User: The target is a DNA transformation protein from Vibrio, possibly just one domain of it: MFGGFGLFKDKIMFALVHKEHIYFRFDDASQHTFEPEALIRFTYKKSGSITNTQYFTHESFKSNTALVLEHAQNALIRAEQRKQSSRVSFNEQRIKDLPNMTYNMEIMLKKSGVDSVTALKRLGALQSFVRLKKQFPEIGDKAVLSIQGAISGRHSAVLAKSERSKLLRLVKAI

The starting binder is this nanobody: QVQLVESGGGLVQPGRSLRLSCAASGYTGDIIIEAWYRQAPGKQRELVASILGGVYPNYADSVKGRFTISRDNGKNTVYLQMNSLKPEDTAVYYCNVLGKNYWGQGTQVTVSS

Where do they meet?

Reply: The structures and binding changes here are all model predictions, not experimental observations. Numbering runs sequentially along each chain, without an antibody scheme.

The site combines a helical face of the target, from T65 to E80, with nearby strands and loops. The binder's I33, L47, L52 and N58 rest on the helical face. Its I32 lies against target K9 and F14, and its Y56 against V17 and I22. Each trial is compared with the parent sequence, meaning the best design so far.

User: In the first trial, do G to D at position 29, I to F at 32 and G to L at 99 together gain affinity?

Reply: No, predicted affinity falls sharply, and no reliable complex emerges. Neither glycine has a steady target contact in the parent sequence, whereas I32 in CDR1 touches target K9 and F14. A ring might crowd that spot, or D29 might add unwelcome charge near target D10, but the mutations cannot be separated here.

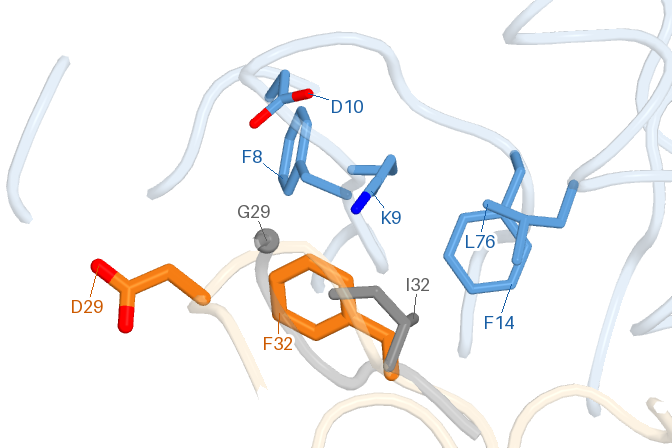
I to F at 32 and G to D at 29 are overlaid on the earlier pose near target K9, D10 and F14, with old side chains gray, new ones orange and target residues blue. Dashes in these pictures mark polar contacts in a single prediction; some don't hold up in repeat predictions, and the text doesn't count them.

User: Does G to L at position 99 alone compromise recognition?

Reply: No, predicted recognition is unaffected. The leucine gives CDR3 new contacts with target Q73, L76 and I77, but no net benefit. This suggests the previous loss involves the CDR1 mutations. The starting design remains the parent sequence.

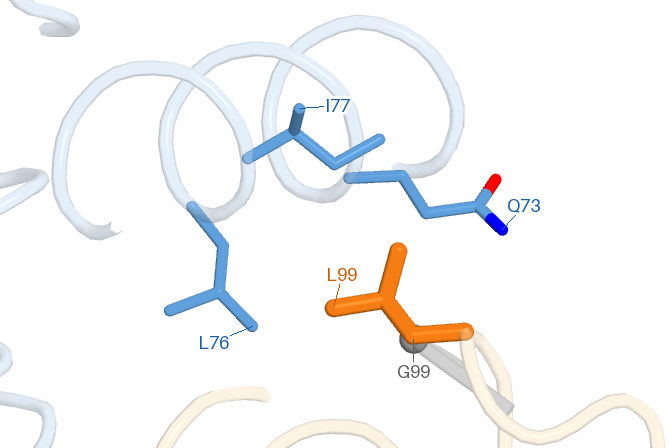
G to L at 99 is shown with target Q73, L76 and I77.

User: How do D to S at position 30, Y to F at 56 and N to L at 58 affect recognition?

Reply: Predicted recognition improves, and this becomes the parent sequence. Serine removes a negative charge close to target D10. In CDR2, F56 keeps tyrosine's contacts with target V17 and I22 but gives up its hydrogen bond to the E20 backbone. L58 retains target T65 and V68 and adds L69, while the binder's Y59 gains a backbone hydrogen bond to T65. Less repulsion and better hydrophobic packing are both plausible causes, though no single mutation can take the credit.

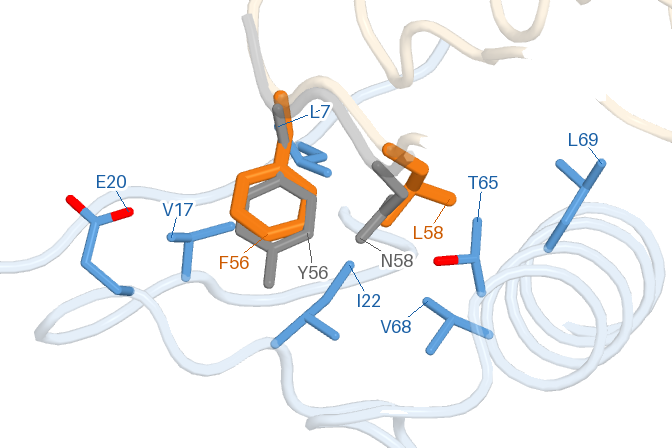
Y to F at 56 and N to L at 58 appear with target V17, E20, I22, T65, V68 and L69.

User: Is L to N at position 98 a gain-of-affinity mutation?

Reply: Yes, predicted affinity improves, and N98 joins the parent sequence. This CDR3 position trades contact with target L69 for L76. Elsewhere, the binder's S30 gains a hydrogen bond to target K9, and its K100 forms a salt bridge with E80. The benefit may therefore come from the loops settling differently.

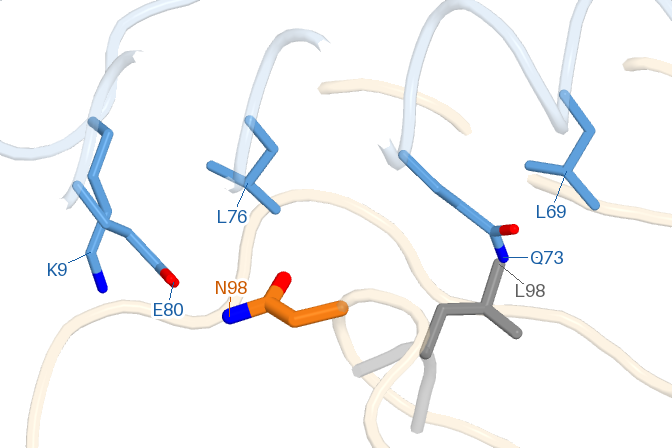
L to N at 98 is shown with target K9, L69, L76 and E80.

User: Do S to P at position 50, L to R at 52 and L to F at 58 compromise recognition?

Reply: Yes, predicted recognition suffers badly, with no dependable binding pose. In the parent sequence, these CDR2 residues cover the helical face: S50 on target L69, L52 on A72, and L58 on T65, V68 and L69. Proline could distort the backbone, and arginine could bury a charge against nonpolar surface, but neither is tested alone.

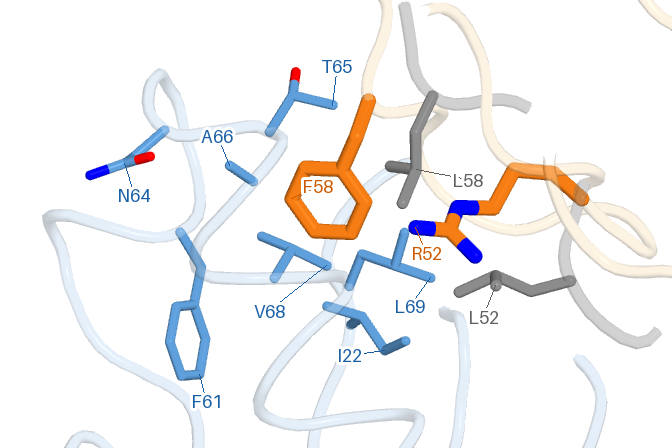
L to R at 52 and L to F at 58 are overlaid on the earlier pose near target I22, T65, V68 and L69.

User: Could you help me understand the effect of G to N at position 99?

Reply: Predicted recognition is much poorer. Glycine only grazes target Q73, while asparagine presses against it and forms a hydrogen bond. Meanwhile, the binder's S30 loses a hydrogen bond to K9. These contacts do not account well for so large a drop.

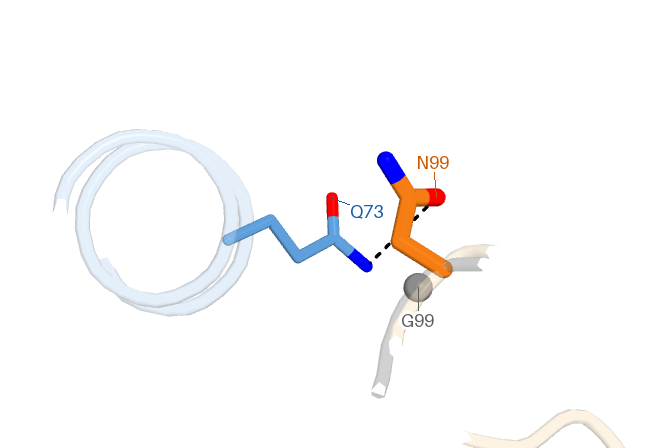
G to N at 99 is shown beside target Q73.

User: Does S to N at position 50 gain affinity?

Reply: No, it reduces predicted affinity. Both residues touch target L69, but with asparagine present the binder's L58 no longer does. The larger polar group may disturb the packing around that leucine.

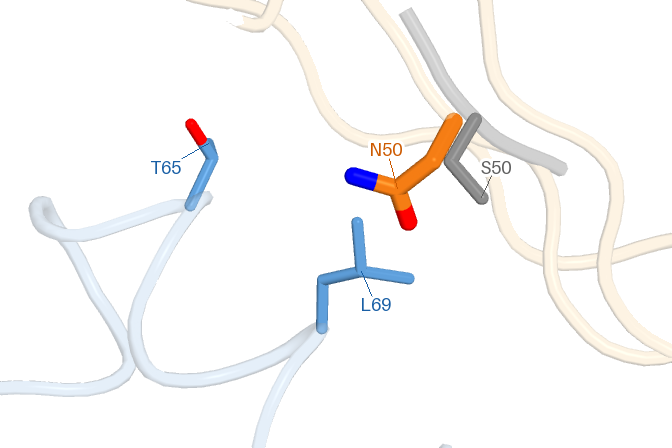
S to N at 50 appears with target T65 and L69.

User: Does Y to F at position 59 compromise recognition?

Reply: No, predicted recognition holds steady. This CDR2 residue bonds to target T65 through its backbone in both designs, so the hydroxyl seems dispensable. The parent sequence keeps Y59.

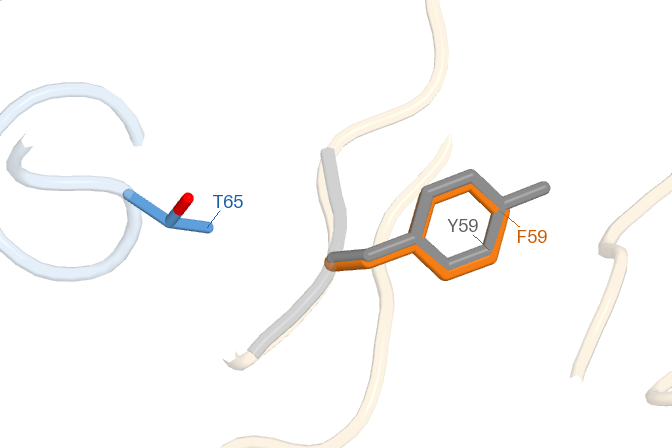
Y to F at 59 is shown beside target T65.

User: What happens to recognition with Y to E at position 27, G to S at 29 and N to P at 98?

Reply: It is predicted to suffer. Positions 27 and 29 in CDR1 lose their faint contacts with target E80 and K9, respectively, and P98 sits on L69 and Q73 instead of L76. The binder's S30 loses both its hydrogen bonds to K9, and F56 loses a contact with E20. The interface seems to shift broadly, with no single mutation clearly responsible.

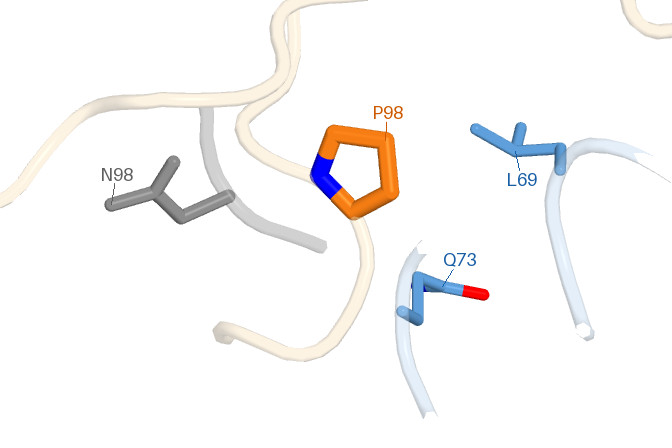
N to P at 98 appears with target L69 and Q73, the old binder overlaid on the new pose.

User: Is S to A at position 30 a gain-of-affinity mutation?

Reply: No, predicted affinity is about the same, so S30 stays. Alanine loses the side-chain hydrogen bond to target K9 but keeps the backbone one, suggesting that the hydroxyl contributes little.

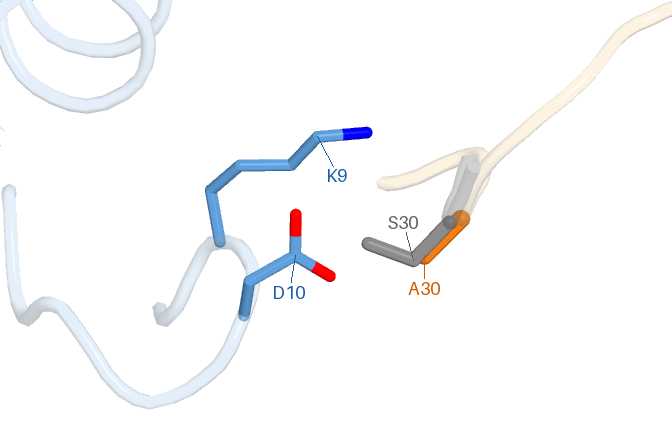
S to A at 30 is shown with target K9 and D10.

User: Do Y to R at position 27, L to N at 52 and G to A at 99 compromise recognition?

Reply: Yes, severely in the prediction, which gives no trustworthy pose. In the parent sequence, Y27 and G99 only brush target E80 and Q73, while L52 rests on A72. Making that nonpolar contact polar is a likely cause, though this trial cannot establish it.

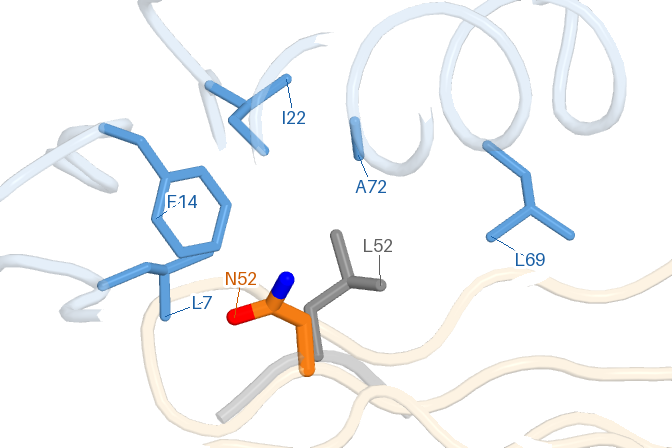
L to N at 52 is overlaid on the earlier pose among target L7, F14, I22, L69 and A72.

User: How should I think about G to S at position 29, G to L at 53 and Y to K at 59?

Reply: Predicted recognition deteriorates greatly, and the binder has no convincing placement. In the parent sequence, G29 lightly touches target K9, G53 lightly touches L7, and Y59 bonds to T65. Leucine may be too bulky at 53, or the CDR2 turn may need glycine's flexibility, but the other mutations could contribute.

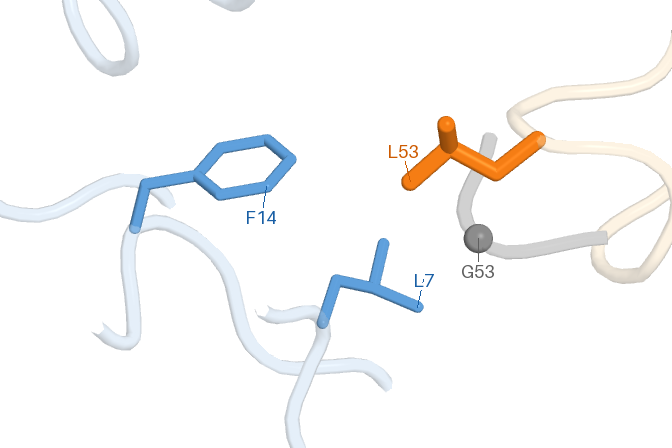
G to L at 53 is shown near target L7 and F14.

User: Does S to R at position 30 gain affinity?

Reply: No, predicted affinity is essentially unchanged, and S30 stays. Arginine keeps just the backbone hydrogen bond to target K9 and forms no salt bridge with D10. Serine, alanine and arginine all performing alike suggests that the side chain matters little among these three.

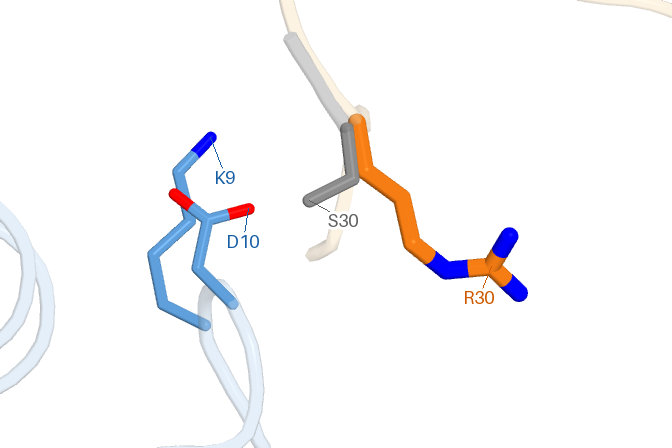
S to R at 30 appears with target K9 and D10.

User: Does L to N at position 52 alone compromise recognition?

Reply: Yes, predicted recognition drops steeply, without a reliable pose. Leucine sits on target A72 amid hydrophobic residues, where a similarly sized amide would probably shed water without finding hydrogen-bond partners. This mutation is enough to explain the loss in the earlier combination containing it.

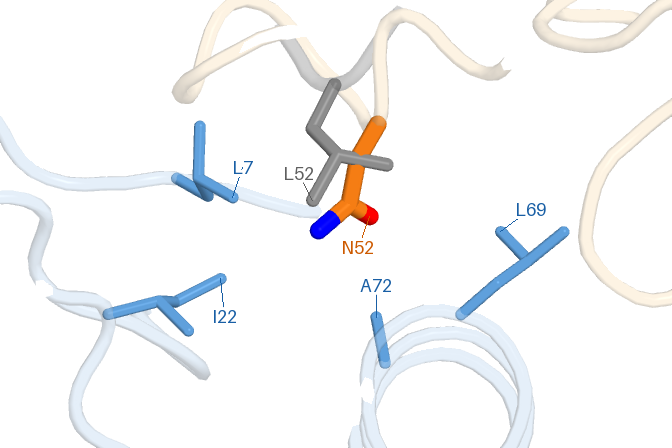
L to N at 52 is overlaid on the earlier pose near target L7, I22, L69 and A72.

User: What is the effect of Y to F at position 27, Y to R at 59 and N to Y at 98?

Reply: Predicted recognition suffers. F27 loses tyrosine's light touch on target E80, while R59 keeps the backbone bond to T65. Y98 moves from target L76 to Q73 and I77. Also gone are the binder's K100 salt bridge, S30 side-chain bond and F56 contact with E20. The bulky ring may displace CDR3, although it is not tested alone.

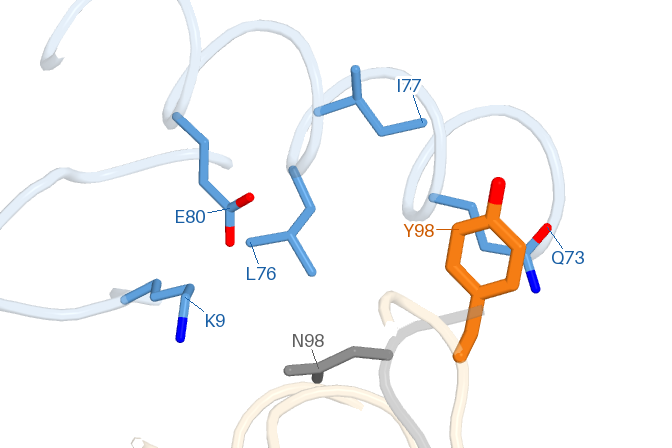
N to Y at 98 is shown with target K9, Q73, L76, I77 and E80.

User: Is L to F at position 58 alone a gain-of-affinity mutation?

Reply: No, predicted affinity barely moves, so L58 stays. Phenylalanine covers the same target T65, V68 and L69, though the binder's framework L47 loses contact with A66. This points to proline at 50 or arginine at 52 in the earlier loss involving F58.

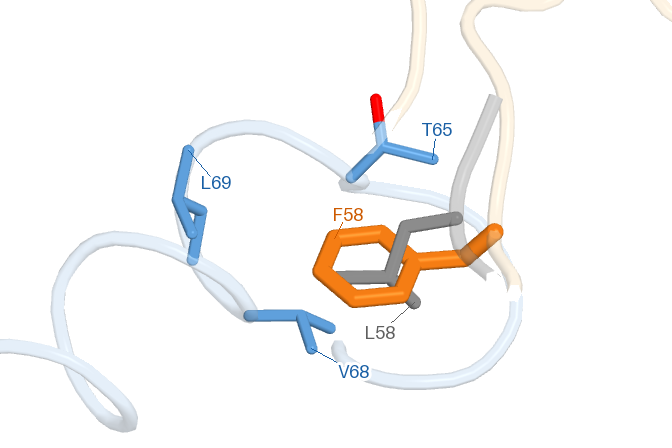
L to F at 58 appears with target T65, V68 and L69.

User: Which design is best overall?

Reply: The one from the fourth trial, carrying S30, F56, L58 and N98. It has a confidently modelled interface and is predicted to bind far better than the start: QVQLVESGGGLVQPGRSLRLSCAASGYTGSIIIEAWYRQAPGKQRELVASILGGVFPLYADSVKGRFTISRDNGKNTVYLQMNSLKPEDTAVYYCNVNGKNYWGQGTQVTVSS

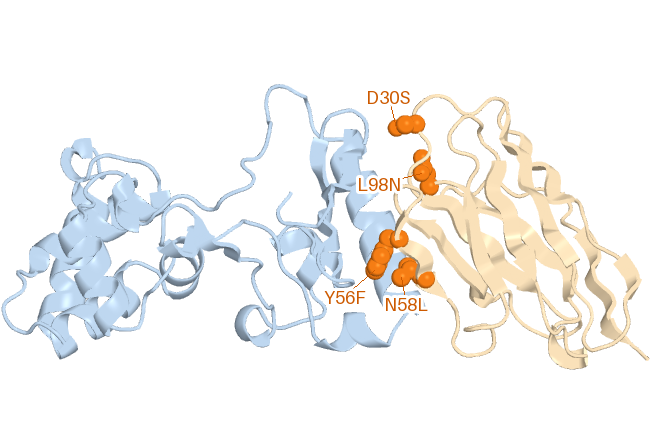
The whole final complex shows the target in pale blue, the binder in pale orange and the side chains that differ from the start as orange spheres.

User: What does this target want from a binder?

Reply: The predictions favor nonpolar cover for its helical face: binder L52 on target A72, I33 on A72, Q73 and L76, and L47 with leucine or phenylalanine at 58 around T65 and L69. Binder I32 on target F14 and F56 on V17 and I22 extend that cover. They also favor the small S50, and N98 with K100 reaching target E80. Positions 30 and 59 bond through their backbones and tolerate some variety.

The predictions argue against asparagine at 50, 52 or 99. Less certainly, because these appear only in combinations, they discourage an acid at 30, arginine at 52, proline at 50, bulk at 32 or 53, and proline or tyrosine at 98.